The starting design was a 113-residue nanobody (VHH) modelled against the periplasmic divalent cation tolerance protein from Synechococcales. It sat against a largely helical surface, using its three CDR loops and part of its framework. All structures and binding effects described here were predicted by computation, not measured.

Starting design: EVQLVESGGGVVQPGGSLRLSCVASRIIKRLGVMAWYRQTPGNQRDWLATISSDGRASYADSVKGRFTVSRDNAKNTVYLQMNSLRPEDTALYYCRDLGKDYWGQGTLVTVSS

Target: MTGSIDQEQQLLTIHTTVANLDDARQLARRVVAGRLAACAQLQPIDSLYFWKGELVEEQEIRISFKTSRGQQPALMELIREAHPYELPEISTTPLQDVDPAYRRWLIEQVQPSGAPAPAQEPKKEPEQEPKSPWQSDPIAER

In silico complex, binder last:
């Protein structure tokens, strides 16, 4: 059993930044719904940089997408196409020593098994993966 | 106005094959990263496959080995070749351009004796 499957399932974070939370949520929703990433983490940041000869100081939202190497090319392409900036930051950081339960959950999100529901599935709250610690809504919508 | 149109759905026996097409309207100059989903009544849409503009594809485990996504960028068309169809593949099938966030209207596939 083979190194290319192990390589495709190597985990990484893909980073980008957008101007505000609405843009961040719009991009993140499409990425996660397309199974290009298992989750997107959004953080307010302060950025300083030169742009077209001027020193810019602004607040932005940093998006960190947790995904697998197999999804990296398609995710980076999607970010380039959908991104509101003329020249977006798009970069990656490998993940090392990932907790085994988190690793399994992450891989399942980007390569779901599609196991059929039981013959009589109870009408309970959706139970797909370990609960997100920040999922306080009664029902995950979308 | 509809920007993506799926076609190729129909009734097929178990073990059979169908090829679905997703064609962009003239408004869309170039398809981006594309995905296929399916939906049964009362359920959320299930992701099946994603394909990048250069043709790299990924699949849900439930369809890997049976379904193949491909694209013809000159025709602004994405395809889903479905082989070894099973009754549980009966669903409404949708394509989506993830970069532009457009959905097609769906095409129905029924797998039954």
């Amino acid at each position: 059993m083979t190194g290319s499957i192990d390589q495709e399932q190597q985990l990484l974070t893909i980073h980008t930044t957008v101007a505000n939370l609405d843009d961040a949520r719009q991009l993140a929703r499409r990425v996660v719904a397309g199974r290009l990433a298992a989750c997107a983490q959004l953080q307010p940041i302060d950025s300083l940089y030169f742009w077209k000869g001027e020193l810019v100081e602004e607040q932005e939202i940093r998006i960190s997408f947790k995904t697998s190497r197999g999804q990296q090319p398609a995710l980076m392409e999607l970010i380039r196409e959908a991104h509101p900036y003329e020249l977006p930051e798009i970069s990656t950081t490998p993940l090392q020593d990932v907790d085994p339960a988190y690793r399994r959950w992450l891989i399942e999100q980007v390569q779901p098994s599609g196991a059929p529901a039981p013959a009589q599935e109870p009408k309970k709250e959706p139970e797909q993966e370990p609960k997100s610690p920040w999922q306080s809504d009664p029902i995950a919508e979308r | 106005e509809v920007q993506l149109v799926e076609s190729g759905g129909g009734v097929v026996q178990p073990g059979g094959s169908l090829r679905l097409s997703c064609v962009a309207s003239r408004i869309i100059k170039r398809l981006g990263v594309m995905a296929w989903y399916r939906q049964t009544p009362g359920n959320q849409r299930d992701w099946l496959a994603t394909i990048s503009s250069d043709g790299r594809a990924s699949y849900a485990d439930s369809v890997k080995g049976r379904f193949t996504v491909s694209r013809d960028n000159a025709k602004n068309t994405v395809y889903l070749q479905m082989n070894s169809l099973r009754p549980e593949d009966t669903a409404l099938y949708y394509c989506r351009d993830l970069g532009k966030d457009y959905w097609g209207q769906g095409t129905l596939v029924t797998v039954s004796s």

Residues are numbered sequentially along each chain, not by an antibody scheme. The binder's CDR1 and CDR2 lay against target Pro73, Ala74, Glu77 and Leu78, and CDR3 reached target Arg30 and Glu81. The framework met target residues 33–35 and 112–114. Each variant was made by editing the current lead, initially this design, and was compared with it.

The first variant carried Gly99→Asn in CDR3, where the glycine backbone had hydrogen-bonded to target Arg30. The edit was predicted to be a large setback. No reliable binding pose emerged. Asparagine may have fitted poorly in the space beside the target, or altered the shape of the loop.

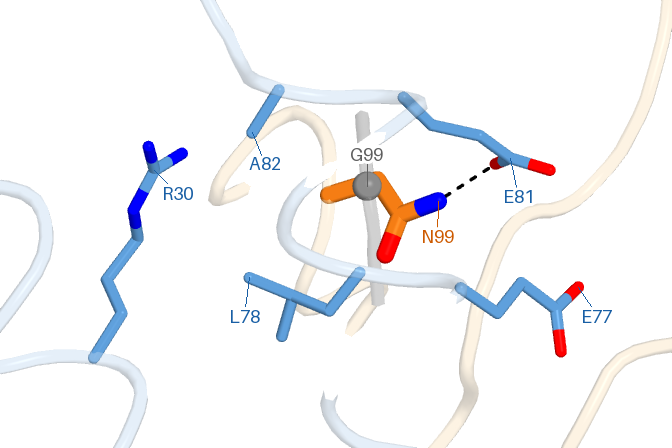
Gly99→Asn near target Arg30, Leu78 and Glu81, with the old residue in gray, the new one in orange and target residues in blue. Here and below, any dashes link polar atoms that lie close in one sampled model; the text counts only contacts that most of the models share.

Ser52→Ile in CDR2 was paired with Asp101→Glu in CDR3. The serine had rested on target Ala74 and the aspartate on target Arg30. This variant was modelled to bind worse. Its placement was uncertain, so the loss could not be traced to either enlarged side chain.

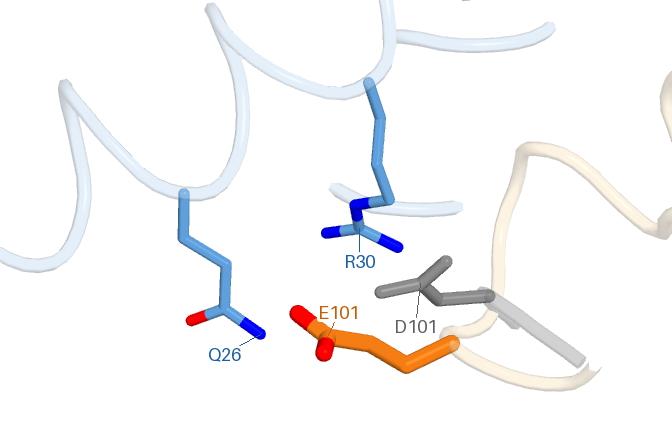
Asp101→Glu near target Gln26 and Arg30, overlaid on the earlier pose.

Gly32→His and Val33→Tyr were made together in CDR1. Gly32 had grazed target Glu77 and Glu81, while Val33 had packed against target Glu77 and Leu78. Binding was expected to decrease sharply, and the complex could not be modelled with confidence. The added rings plausibly crowded a loop lying close to the target helix.

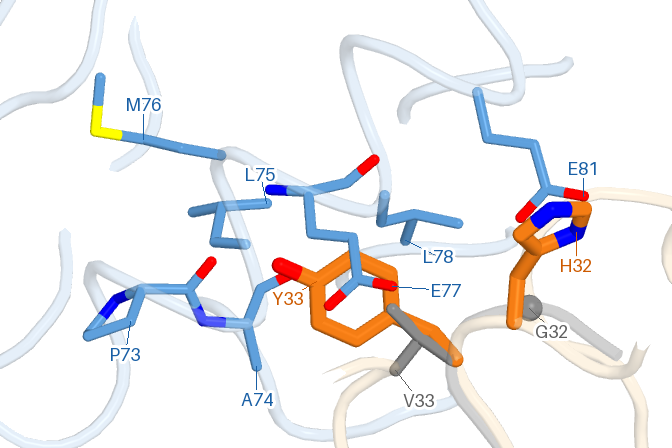
Val33→Tyr and Gly32→His near target Glu77, Leu78 and Glu81, overlaid on the earlier pose.

Another variant combined Ser52→Thr, at the contact with target Ala74, and Asp54→Glu, where the aspartate had lain near the like-charged target Glu77. After these CDR2 edits, the binder showed a loss in predicted affinity. No dependable pose was obtained. Glutamate would have preserved any repulsion from Glu77, but its effect was not separated from that of threonine.

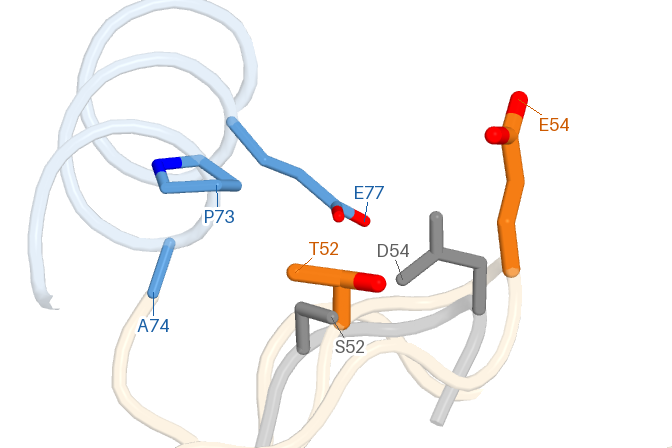
Ser52→Thr and Asp54→Glu beside target Pro73, Ala74 and Glu77.

Asp101→Gln was tested alone, replacing the acid that had leaned on target Arg30. Computed binding was far down on the current lead. The variant had no well-defined pose. Glutamine is polar but neutral, which suggested that a negative charge beside the arginine mattered.

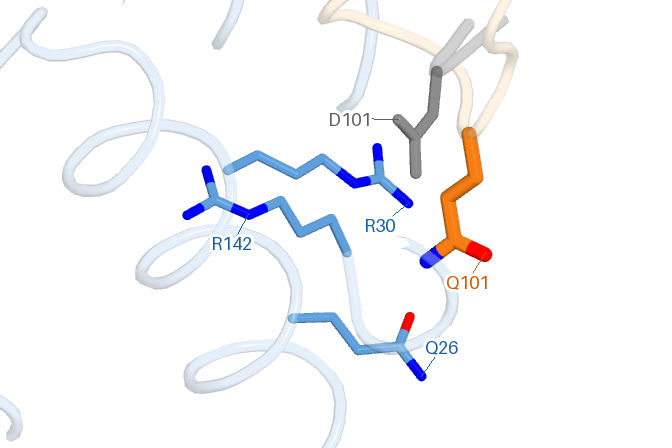
Asp101→Gln near target Gln26, Arg30 and Arg142.

Gly32→Ala and Asp101→Tyr changed the glycine skirting target Glu77 and Glu81 and the aspartate against target Arg30. Set against the current lead, this variant's predicted binding was much inferior. Its position on the target was unresolved. Removing the acid may again have been costly, although the methyl group added in CDR1 could also have contributed.

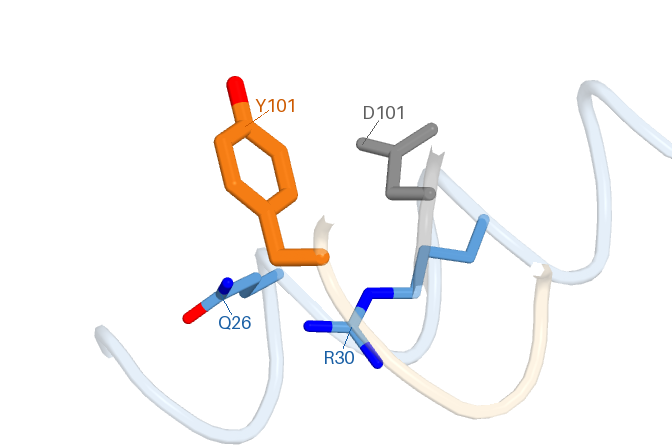
Asp101→Tyr near target Gln26 and Arg30.

Ser52→Ile was then combined with Gly99→Thr, at the positions touching target Ala74 and, through the backbone, target Arg30. The pair was predicted to be an improvement, and it became the current lead. In a shifted pose, Ile52 spread across target Pro73, Ala74 and Glu77. Thr99 kept the backbone bond to Arg30 and also packed against and hydrogen-bonded to target Glu81. Binder Ala60 gained contact with target Pro112, and binder Asp97 no longer lay near the like-charged Glu81. The binder gave up Leu98's packing on target Leu78 and Lys100's salt bridge to Glu81.

Isoleucine plausibly suited the nonpolar proline and alanine, while threonine offered Glu81 a hydroxyl on a shorter side chain than asparagine's. Neither edit was isolated, and Ile52 had fared worse alongside Glu101, so its value may have depended on context.

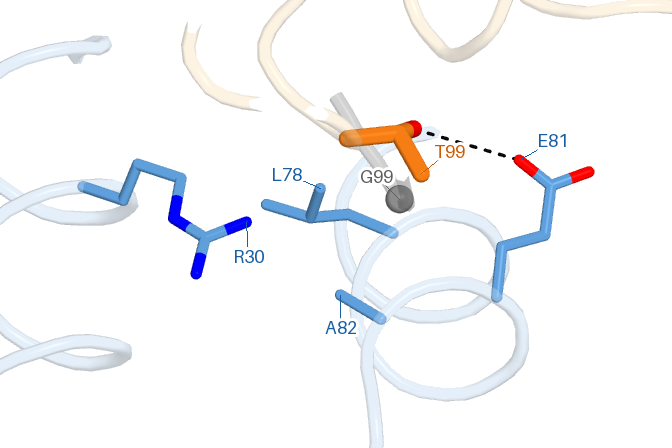
Gly99→Thr beside target Arg30, Leu78 and Glu81.

Ile52→Asn and Arg56→Ala altered the CDR2 residues resting on target Pro73, with Ile52 also covering target Ala74 and Glu77. This variant was modelled to bind worse. Asn52 touched only Ala74, and Ala56 made no lasting contact. As the pose moved, binder Tyr37 and Trp47 gained hydrogen bonds to the target backbone, but binder Trp47, Ala60 and Leu98 lost packing on target Gln71, Pro112 and Leu36, respectively. Uncovering Pro73 probably contributed to the decline.

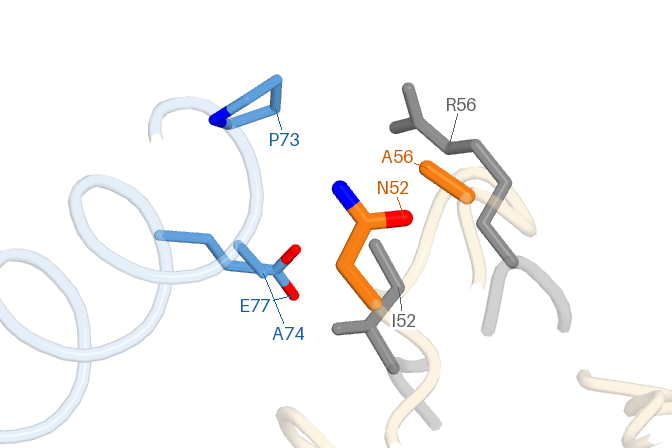
Ile52→Asn and Arg56→Ala near target Pro73, Ala74 and Glu77.

Val33→Trp was made alone, at the CDR1 contact with target Glu77 and Leu78. Binding was expected to fall steeply, and no credible pose was found. Together with the earlier tyrosine variant, this suggested that the site had room for valine but not for a large aromatic ring.

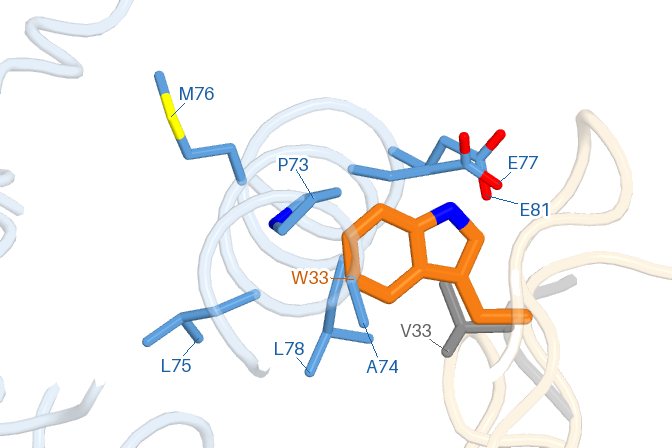
Val33→Trp near target Ala74, Glu77 and Leu78, overlaid on the earlier pose.

Ile52→Leu was paired with Ser58→Asn in CDR2. The isoleucine had covered target Pro73, Ala74 and Glu77, and the serine had hydrogen-bonded to target Gln71. After these edits, the binder showed a large loss in predicted affinity. It could not be placed reliably. Both edits preserved general chemical character, so leucine's different branching or asparagine's greater length may have spoiled a close fit.

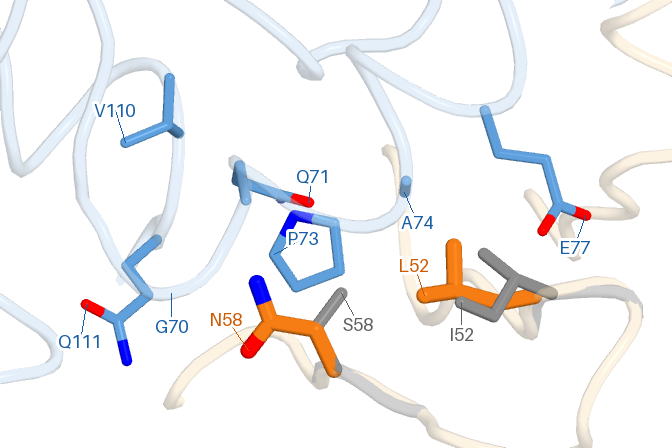
Ile52→Leu and Ser58→Asn near target Gln71, Pro73, Ala74 and Glu77, overlaid on the earlier pose.

Thr50→Val in CDR2 was combined with Asp101→Glu. In the current lead, Thr50 had only brushed target Leu36 and Ala74, and Asp101 had packed on target Arg30. Computed binding was up, and both edits were carried forward. The pose shifted, with Val50 packing against Leu36 and Ala74 and Glu101 adding a salt bridge to its contact with Arg30. Exchanging a hydroxyl for a methyl likely suited the nonpolar patch, and the longer acid could apparently reach the arginine's charged tip. The credit could not be divided, and Glu101 had earlier been part of a less favorable variant lacking Val50 and Thr99.

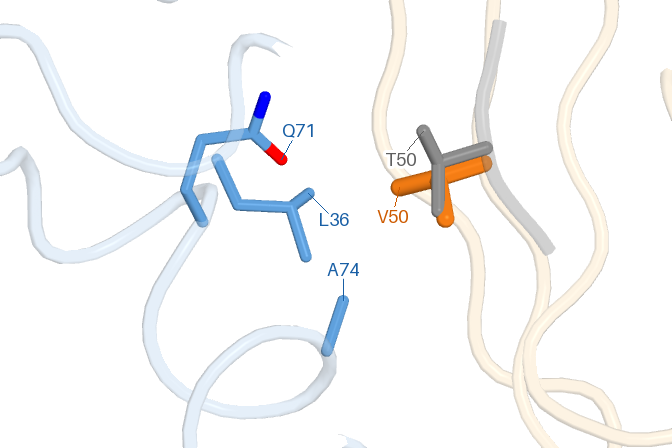
Thr50→Val beside target Leu36, Gln71 and Ala74.

Tyr59→Thr and Glu101→Tyr replaced a CDR2 residue in slight contact with target Gln111 and the acid paired with target Arg30. Against the current lead, predicted binding was greatly inferior. Thr59 had no steady contact, and Tyr101 lay on Arg30 without a salt bridge. The pose moved, and binder Ser58 lost its hydrogen bond to target Gln71. Loss of the charge pair was a likely cause, though the edit next to Ser58 may have shared responsibility.

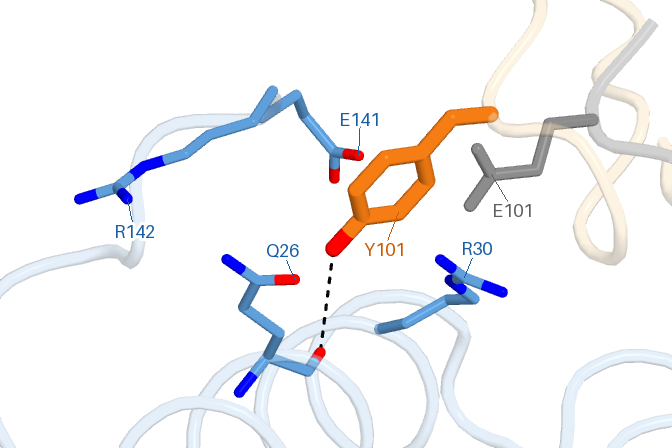
Glu101→Tyr near target Gln26, Arg30, Glu141 and Arg142.

Lys29→Ser changed a binder CDR1 residue that had made no sustained contact with the target. The edit was predicted to be a setback. Serine made no such contact either, so the interface did not explain the result.

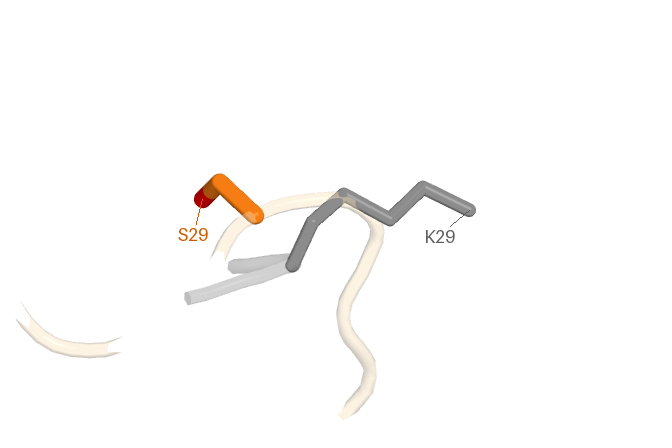
Lys29→Ser, with no target residue close enough to be drawn.

Tyr59→Phe was tested with Glu101→Tyr, again at the light contact with target Gln111 and the salt bridge to target Arg30. This variant was modelled to bind far worse. The pose shifted, and neither new residue kept a steady hold on the target. Retaining a ring at position 59 had not prevented the decline, which pointed toward the lost acid, although both Tyr59 variants also lacked that residue's hydroxyl.

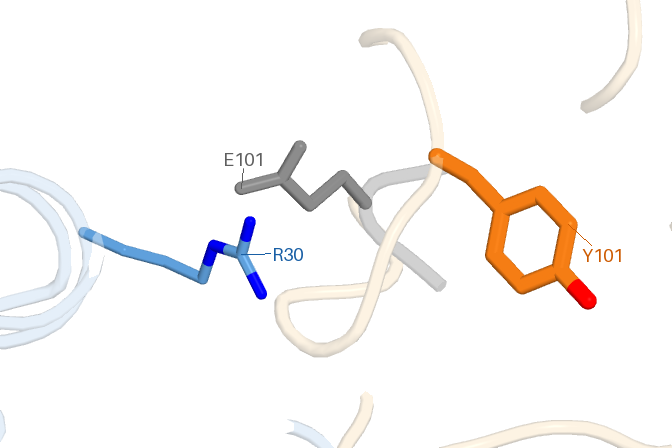
Glu101→Tyr near target Arg30.

Arg96→Tyr was made alone at the base of CDR3, where the arginine had no persistent target contact. Binding was expected to increase, and the variant became the current lead. Tyr96 likewise stayed off the target, but the pose shifted: binder Asp61 gained a hydrogen bond to target Gln111, while binder Leu98 lost its packing on target Leu36. The benefit was presumably indirect, perhaps arising from how CDR3 was supported.

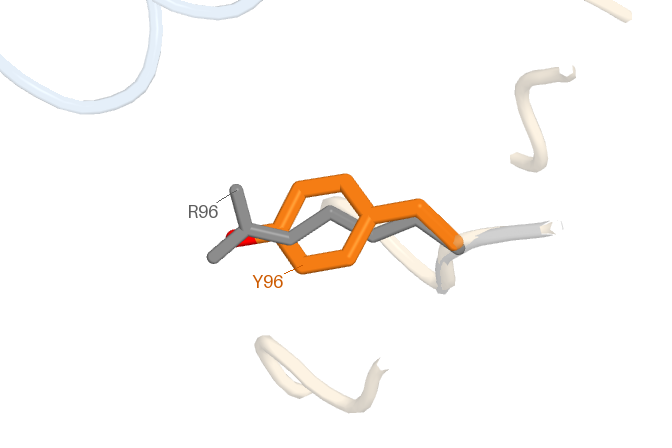
Arg96→Tyr with the earlier binder overlaid on the new pose and no target residue close enough to be drawn.

Ile52→Arg and Leu98→Val changed the residue covering target Pro73, Ala74 and Glu77 and a CDR3 residue grazing target Arg30, Gly34 and Leu78. After these edits, the binder showed a large loss in predicted affinity. No trustworthy pose resulted. Although arginine could in principle pair with Glu77, its long, charged side chain may have suited the proline and alanine poorly. The valine's share was unknown.

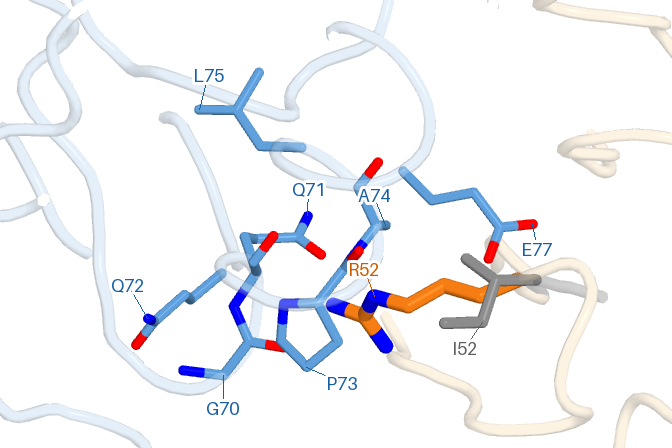
Ile52→Arg near target Pro73, Ala74 and Glu77, overlaid on the earlier pose.

Leu98→Ile was combined with Glu101→Thr. The leucine had lightly touched target Arg30, Gly34 and Leu78, and the glutamate had formed the salt bridge to Arg30. Computed binding was far down. Ile98 packed on target Leu36 and Leu78, but Thr101 met Arg30 without a charge pair, and in the shifted pose binder Asp61 lost its contacts with target Gln111. The added nonpolar packing apparently did not offset these losses.

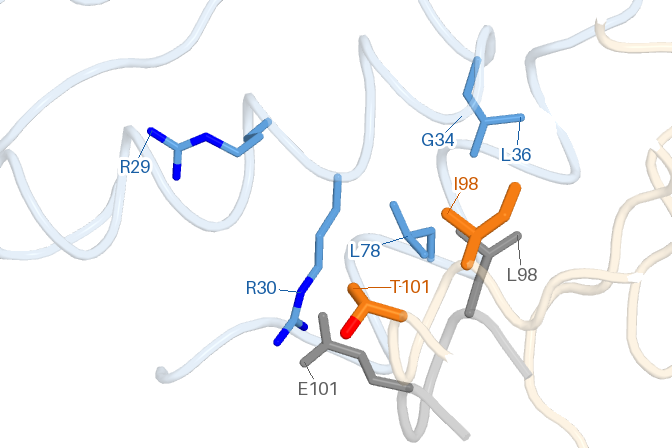
Leu98→Ile and Glu101→Thr near target Arg30, Gly34, Leu36 and Leu78.

The best design overall carried Thr50→Val, Ser52→Ile, Arg96→Tyr, Gly99→Thr and Asp101→Glu. It was predicted to bind far better than the starting design, and its interface was modelled with confidence.

Final design: EVQLVESGGGVVQPGGSLRLSCVASRIIKRLGVMAWYRQTPGNQRDWLAVIISDGRASYADSVKGRFTVSRDNAKNTVYLQMNSLRPEDTALYYCYDLTKEYWGQGTLVTVSS

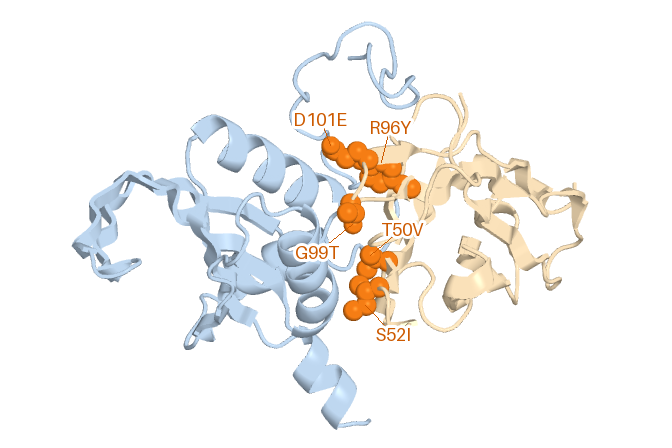
The final complex, with the target in pale blue, the binder in pale orange and side chains that differ from the start as orange spheres.

Taken together, the predictions favored compact, branched, nonpolar side chains along the target's 73–78 helical stretch: binder Val33 on target Glu77 and Leu78, Val50 on target Leu36 and Ala74, and Ile52 on target Pro73, Ala74 and Glu77. In CDR3 they favored a small hydroxyl-bearing residue at position 99 for target Glu81 and an acid at 101 for target Arg30, with glutamate forming the salt bridge. Most of these preferences rested on paired edits. Away from the contact surface, binder Tyr96 was preferred to arginine and Lys29 to serine.

Around this core, binder Ser53 and Ser58 hydrogen-bonded to target Glu77 and Gln71, and binder Arg56 covered target Pro73. In the framework, binder Trp47 and residues 60–62 held the target's 111–113 loop, and binder Lys64 paired with target Glu8. The predictions favored keeping these contacts and avoiding large aromatics at binder position 33, asparagine at 99 and, most consistently, a neutral residue at 101.